Q: The target is a VOC family protein from Actinomycetes: MTVAPQQSGVLRGIAVAVQDTAAAERLLGRVTDLPVTVRDGDRWTALEAGGLTVALTVTEELPGGAAVSLNVKVADVAAAHEELIAAGALSVMAPALTAHEERAAVRLGDSVVLSVYRSLPRQA

The starting nanobody, numbered sequentially rather than by an antibody scheme, is: QLQLVESGGGLVQAGGSMRLSCAASRNFSAYAVGWHRQAPGKQRELVAKIYRGDPDYADSVKGRFTISRDNTKNTVYLQMNSLKVEDTAVYYCAAHFIFRANDYWGQGTQVTVSS

Folding the sequences together gives this model.
């Protein structure tokens, strides 16, 4: 492969789909005390774990209907996505813009995706 | 769920100033909040955002626009100085929590800059 070297991405989050986010939060709270940073109804509860976000969510909020998304911040989403495809990964979300991020995702397993993202706006 | 309402738009002469407000229906201090604009016939573009006290700006507005947040009022502001005719657009407020696919959007406020 003659493409540029891979980026030094940083794992920033893990999102886990559960059937009941409030019940999952209560069970997790029996064994650890992580600050809740966002609670949005029954669809998304984000917890902070030492610079990493752990989100309890539902499959509808994750790419490809996955149960788990690993969320890695990269400098160039399109290049990272192309590199992953060239390495044999199956794409589940081509690079796309949200309000504040560009993101793409590939399949790591039947229920696990790797999401790569960058923040917007991006300087040149 | 989260509702966002923009205000403060209107008509202003080139070189003038205007402040937009984005009021949220509940605490949104953990969300990334941004101002987007859409001129007629053009794509919507992000002009400024703020997350955890860190602002970021599109090159076209750097030095002229300032985004700020007042968590006691659940409100984000866009101070627009040295306005140009090219800044004429509908301005939208959006809120996003990182890694989540869905965003919340306001209905927009018109800014018109006359020469």
């Amino acid at each position: 492969m003659t493409v540029a070297p891979q980026q030094s991405g940083v794992l920033r989050g893990i999102a886990v789909a559960v059937q009941d986010t409030a019940a999952a939060e209560r069970l997790l709270g029996r064994v650890t005390d992580l600050p809740v940073t966002v609670r949005d109804g029954d669809r998304w509860t984000a917890l902070e774990a030492g610079g990493l976000t752990v989100a309890l969510t539902v499959t509808e909020e994750l790419p490809g209907g996955a149960a788990v998304s690993l969320n890695v911040k990269v400098a160039d989403v399109a290049a990272a996505h192309e590199e992953l495809i060239a390495a044999g990964a199956l794409s589940v979300m081509a690079p796309a813009l949200t309000a504040h991020e560009e993101r793409a995702a590939v399949r790591l397993g039947d229920s696990v995706v790797l999401s790569v993202y960058r923040s917007l706006p991006r300087q040149a | 769920q989260l509702q966002l309402v923009e205000s403060g738009g209107g008509l202003v002469q080139a070189g003038g100033s205007m402040r937009l407000s984005c009021a949220a229906s509940r605490n949104f201090s953990a969300y990334a909040v941004g101002w987007h604009r859409q001129a007629p016939g053009k794509q919507r573009e992000l002009v400024a955002k703020i997350y955890r006290g860190d602002p970021d700006y599109a090159d076209s507005v750097k030095g002229r626009f300032t985004i700020s947040r007042d968590n006691t009022k659940n409100t984000v502001y866009l101070q627009m100085n040295s306005l140009k005719v090219e800044d004429t657009a509908v301005y939208y407020c959006a809120a996003h929590f990182i890694f989540r696919a869905n965003d919340y959007w306001g209905q927009g406020t018109q800014v018109t800059v006359s020469s």

All structures and binding outcomes here are computed predictions, and none comes from an experiment.

What does R100K, in the binder's CDR3, do?

A: It ranks worse than the starting design, which remains the incumbent. Lysine keeps the positive charge but lacks arginine's broad guanidinium group. Neither design is placed reliably on the target, so contacts cannot explain the difference.

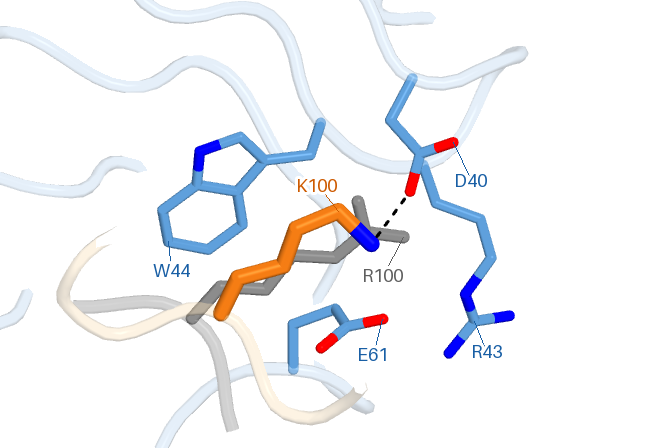
R100K is shown with the old side chain gray, the new one orange, and target Asp40, Arg43, Trp44 and Glu61 blue. Dashes in these pictures mark polar contacts in a single prediction; only those that persist from model to model count as bonds in the text.

Q: What about K49P, in CDR2?

A: It ranks about the same and is not kept. A flexible, charged residue becomes a rigid proline, but the model still finds no dependable binding position.

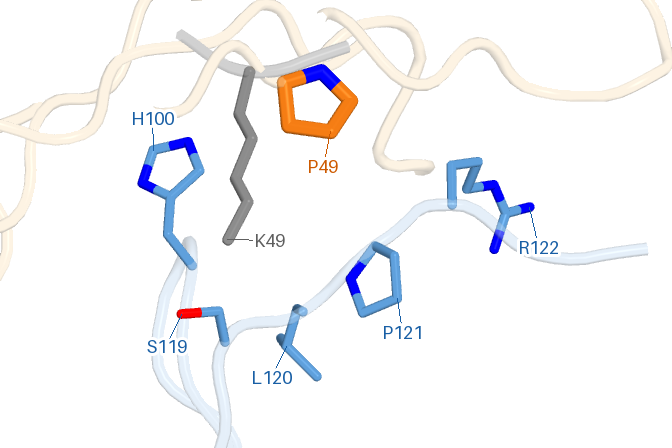
K49P is shown with target His100, Ser119, Leu120 and Pro121.

Q: How does F97I, in CDR3, fare?

A: This design is more likely to bind, by the model, and becomes the incumbent. The binder now has a defined pose, with its Ile97 resting against target Val38 and Trp44. A compact, branched side chain may fit that hydrophobic patch better than a ring.

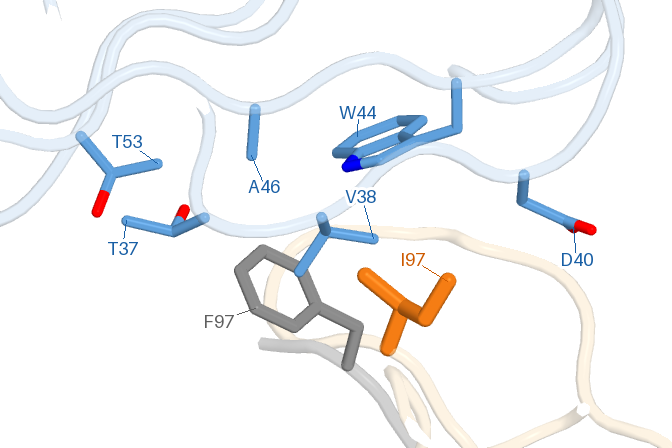
F97I is shown with target Val38, Asp40, Trp44 and Ala46.

Q: And I98F, next door?

A: The ranking hardly moves, so the binder keeps Ile98. Isoleucine lies against target Tyr117, whereas phenylalanine lies against target Glu101, apparently an even trade.

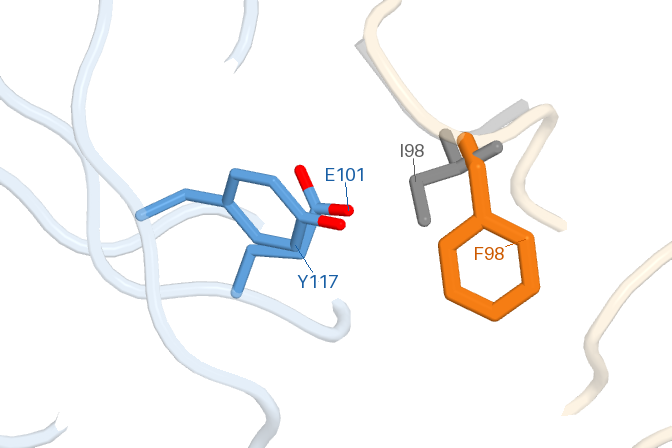
I98F is shown with target Glu101 and Tyr117.

Q: What happens with G34D, in CDR1?

A: It ranks worse and is dropped. The binder's Gly34 just grazes target His100, and with aspartate the pose becomes uncertain. There may be too little room here for a charged side chain.

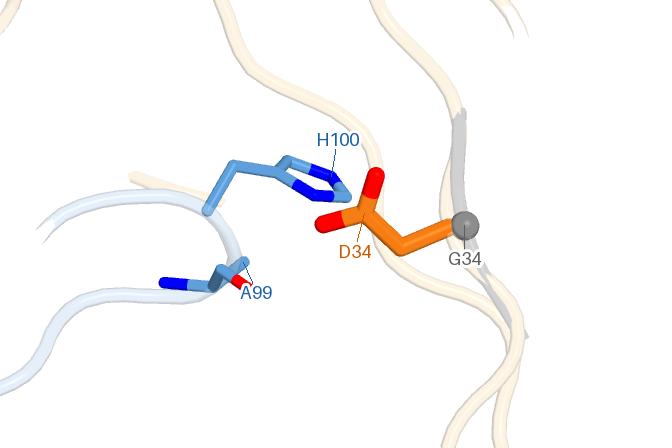
G34D is laid onto the earlier design's pose, with target Ala99 and His100.

Q: How does K49N, in CDR2, compare?

A: It comes out about level, and the incumbent stays. The binder's Lys49 brushes target His100, Ser119 and Leu120, while asparagine hydrogen bonds to that histidine. Binder Arg100 and Ala101 also gain backbone hydrogen bonds to target Arg103. Extra hydrogen bonds evidently need not improve predicted binding.

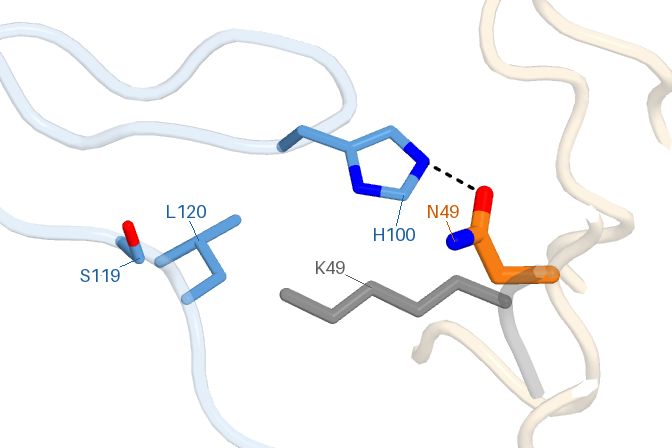
K49N is shown with target His100, Ser119 and Leu120.

Q: What about G53T, in the same loop?

A: The predicted chance of binding is essentially unchanged, and the mutation is left behind. Neither glycine nor threonine keeps up any contact with the target. Binder Leu46 gains packing against target His100, without apparent benefit.

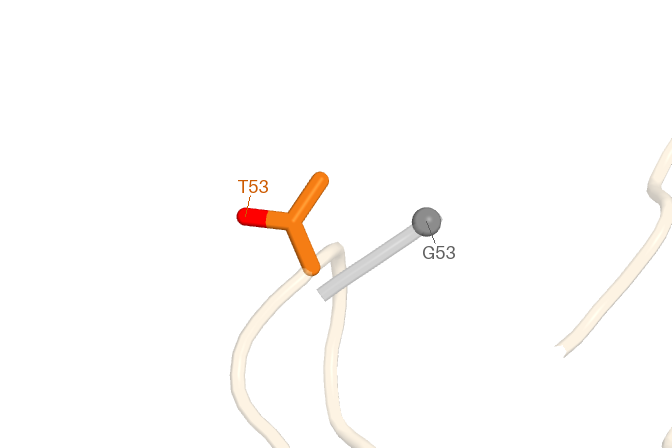
G53T is shown with no target residue close enough to draw.

Q: How does R100P do in CDR3?

A: It ranks worse, so arginine stays. The binder's Arg100 forms salt bridges with target Asp40 and Glu61 and lies against Trp44 and Glu61, despite the like charge of target Arg43 nearby. With proline, the model cannot settle on a pose. Proline has neither the charge nor the reach for those contacts, and it may also distort the loop.

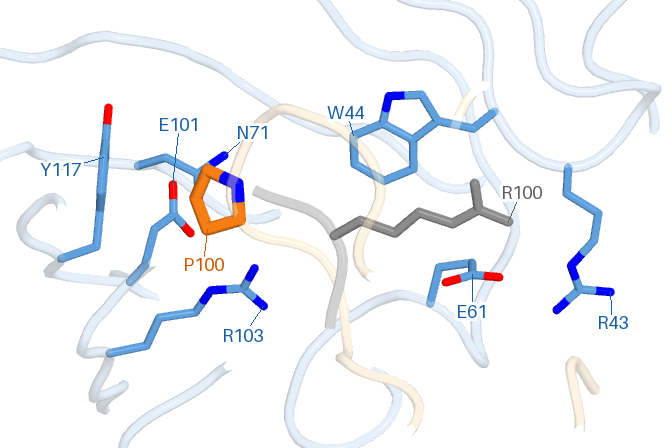
R100P is shown with target Arg43, Trp44, Glu61 and Arg103.

Q: What does Y31F do in CDR1?

A: It ranks better and is carried forward. The binder's Tyr31 both packs against and hydrogen bonds to target Asp40, and phenylalanine keeps only the packing. Perhaps that bond does not repay the cost of stripping water from the hydroxyl.

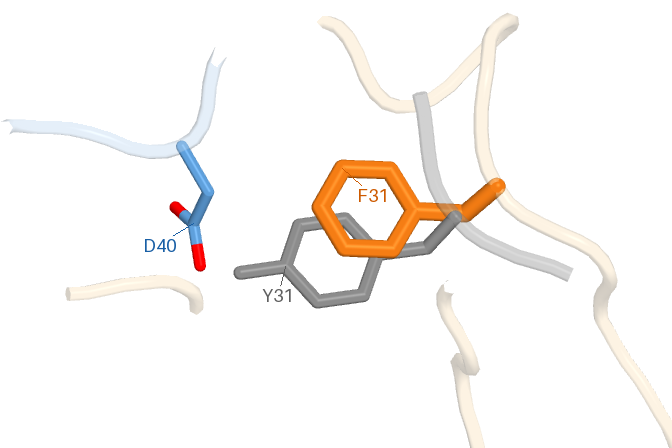
Y31F is shown with target Asp40.

Q: And F31K, at the same position?

A: The model finds this design far less likely to bind, and it is discarded. Lysine might seem a natural partner for target Asp40, but replacing the ring that rests there leaves the binder without a reliable pose. A flat packing surface seems to matter more here than an opposite charge.

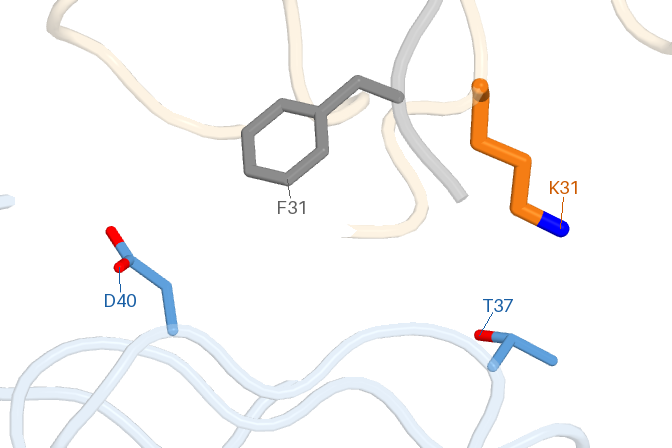
F31K is shown with target Thr37 and Asp40.

Q: What about F31H?

A: It ranks worse, and the binder keeps Phe31. Histidine makes no lasting contact with the target, so the packing against Asp40 is lost. Taken with tyrosine and lysine, this suggests that the position prefers a nonpolar ring.

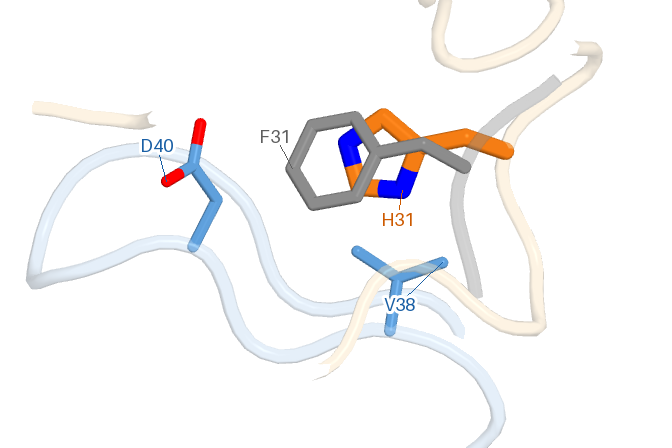
F31H is shown with target Val38 and Asp40.

Q: How does I97W, in CDR3, compare?

A: It ranks far worse and is not kept. The binder's Ile97 nestles against target Val38, Asp40 and Trp44, while the tryptophan design has no dependable placement. Both aromatic residues at this position trail isoleucine, which points to a limit on size or shape.

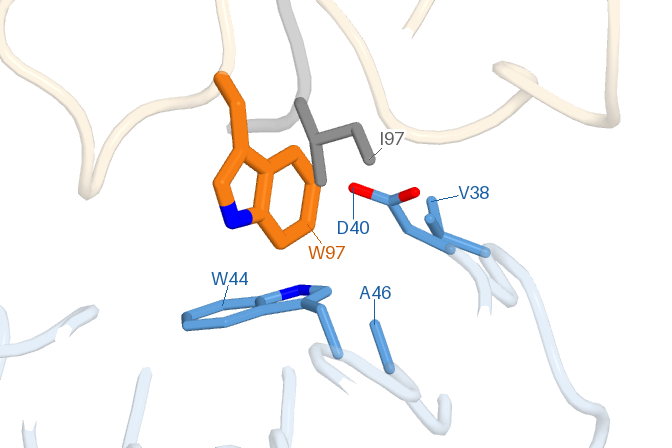
I97W is shown with target Val38, Asp40, Trp44 and Ala46.

Q: What happens with I98E?

A: Binding becomes more likely, by the model, making this the new incumbent. The binder's Ile98 now only skims target Trp44 and Glu101. Glutamate forms a salt bridge with target Arg12, and it both hydrogen bonds to and rests against target Tyr117. It probably benefits from polar partners that neither isoleucine nor phenylalanine can use.

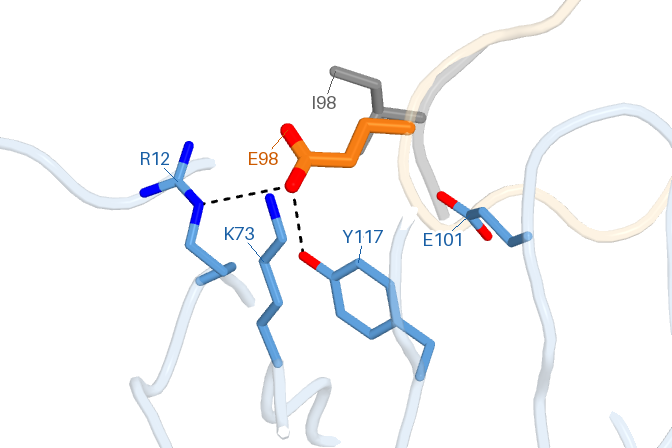
I98E is shown with target Arg12, Lys73, Glu101 and Tyr117.

Q: What about A58R/H96G/A101Y, with one mutation in CDR2 and two in CDR3?

A: The combination ranks better, and all three are carried forward. Binder position 58 stays at the fringe, with alanine grazing target Pro121 and arginine also grazing Ala124. The binder's His96 packs against target His100 and Glu101 and hydrogen bonds to the latter, whereas glycine merely brushes His100. Binder Ala101 has only light contact with target Thr98 and Arg103, while tyrosine lies against target Met93.

Elsewhere, binder Ala32 and Ala94 settle against target His100 and Ala99 respectively. Target His100 loses its backbone hydrogen bond from binder Gly34 and its packing with binder Leu46. Glycine may let this target loop reseat while tyrosine adds hydrophobic contact, but no single mutation can be credited.

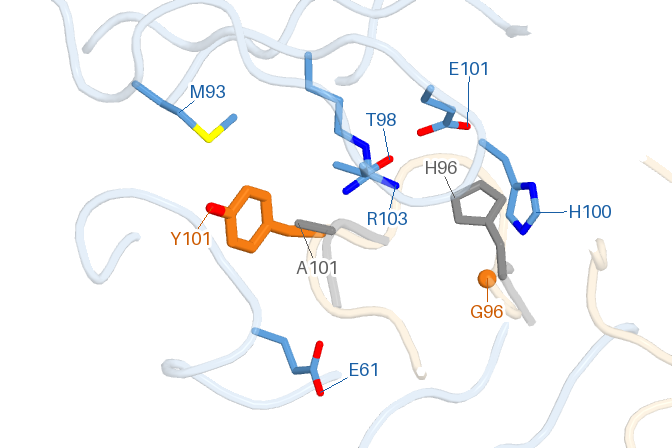
H96G/A101Y is shown with target Met93, Thr98, His100, Glu101 and Arg103.

Q: How does A30D fare in CDR1?

A: This design ranks better and takes over as the incumbent. The binder's Ala30 rests against target Val38, while aspartate covers both Thr37 and Val38. Binder Phe31 also gains packing against that valine. No salt bridge appears, so the benefit may come from a closer fit of the loop along this target strand.

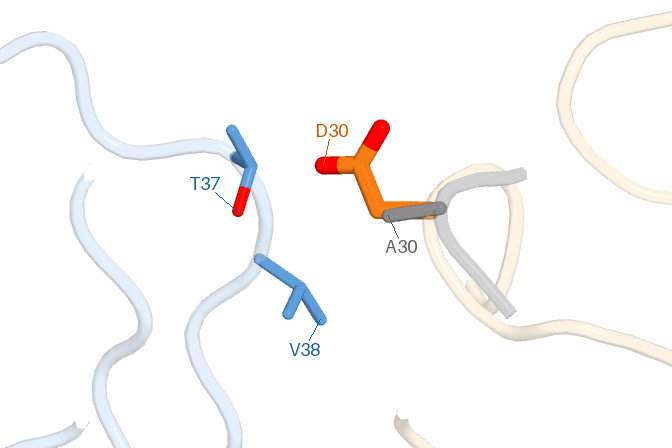
A30D is shown with target Thr37 and Val38.

Q: What does G96H/I97F/E98I do, restoring three starting residues in CDR3?

A: It is far less likely to bind, by the model, and the incumbent stands. Binder His96 packs against target His100, where glycine only skims Ala99 and His100. Binder Phe97 keeps isoleucine's contacts with target Val38 and Trp44 and adds Ala46. Binder Ile98 still lies against target Tyr117 and avoids glutamate's closeness to the like charge of target Glu101, but it loses the hydrogen bond to that tyrosine.

Target His100 regains its contacts with binder Gly34 and Leu46 and loses the one with Ala32. Two more hydrogen bonds disappear, from binder Arg52 to the backbone of target Thr37 and from the backbone of binder Phe99 to target Arg103. Added bulk may shift the binder out of register, though the three effects cannot be separated.

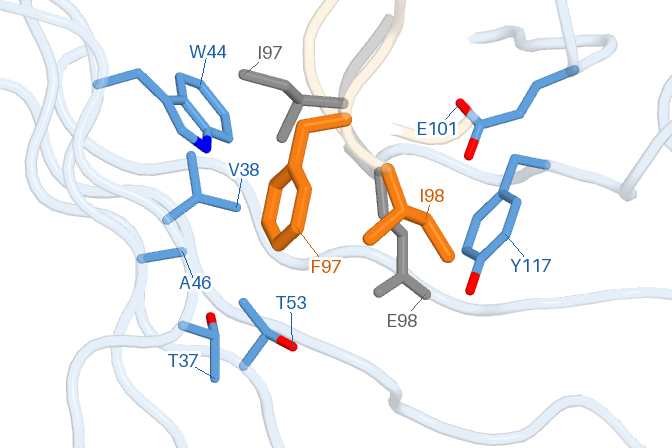
I97F/E98I is shown with target Val38, Trp44, Ala46, Glu101 and Tyr117.

Q: And R100P, on the present incumbent?

A: It ranks far worse and is dropped. The binder's Arg100 still bridges to target Asp40 and Glu61 and lies against Trp44, and proline again leaves the pose uncertain. The intervening mutations apparently cannot make up for its loss.

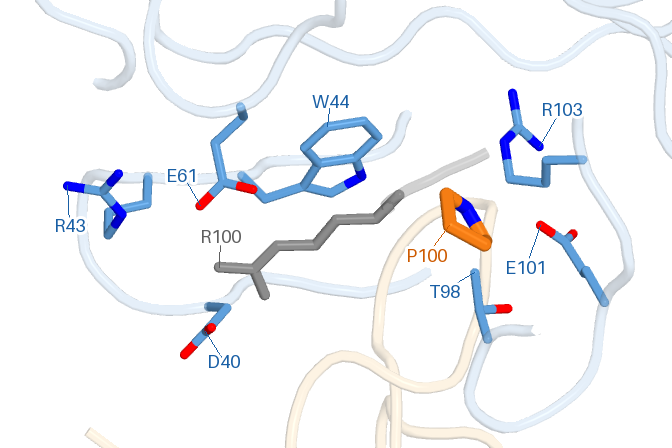
R100P is laid onto the earlier design's pose, with target Asp40, Arg43, Trp44 and Glu61.

Q: What about Y104N, at the end of CDR3?

A: It ranks worse, so tyrosine stays. The binder's Tyr104 hydrogen bonds to and packs against target Asp40, which the shorter asparagine scarcely reaches. Binder Arg52 also loses its bond to the backbone of target Thr37. Binder Ile97 gains a backbone hydrogen bond to target His100, and binder Glu98 regains its salt bridge with target Arg12, but these seem not to compensate.

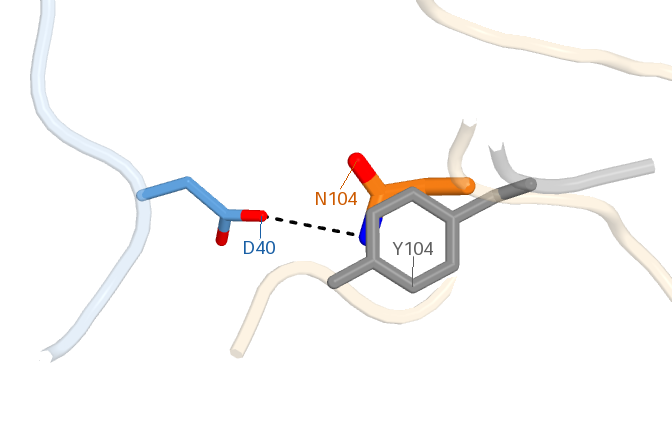
Y104N is shown with target Asp40.

Q: Which design is best overall?

A: The one carrying A30D/Y31F/A58R/H96G/F97I/I98E/A101Y ranks far better than the start and has a confidently predicted interface. Its sequence is: QLQLVESGGGLVQAGGSMRLSCAASRNFSDFAVGWHRQAPGKQRELVAKIYRGDPDYRDSVKGRFTISRDNTKNTVYLQMNSLKVEDTAVYYCAAGIEFRYNDYWGQGTQVTVSS

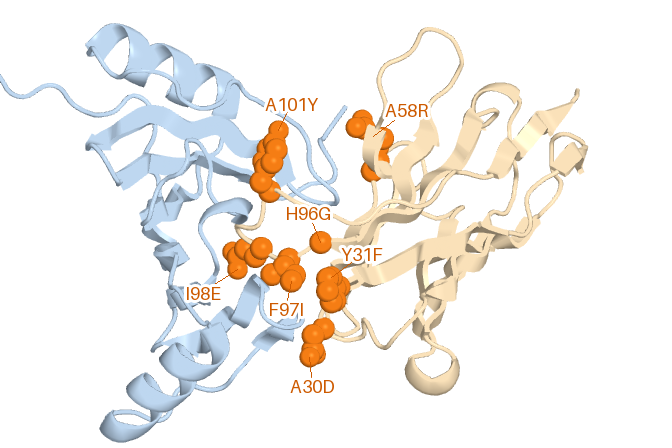
The final complex is shown with the target pale blue, the binder pale orange, and side chains that differ from the start as orange spheres.

Q: What does this target want from a binder?

A: The predictions favor an interface led by CDR3. Binder position 97 suits a compact hydrophobic side chain against target Val38 and Trp44, and 98 suits a glutamate that bonds to target Tyr117. Binder Phe99, never varied, sits among target Arg12, Gly13, Ile14, Trp44, Thr53, Asn71 and Tyr117. Arginine at binder position 100 pairs with target Asp40 and Glu61, and tyrosine at 104 reaches the same aspartate. Glycine at 96 and tyrosine at 101 are favored as part of a group with arginine at 58.

In CDR1, the model prefers aspartate at 30 and phenylalanine at 31, along target Thr37, Val38 and Asp40. The mutations at binder positions 49 and 53 make little difference. The predictions argue against polar replacements at 31, aspartate at 34, large rings at 97, lysine or proline at 100, and asparagine at 104.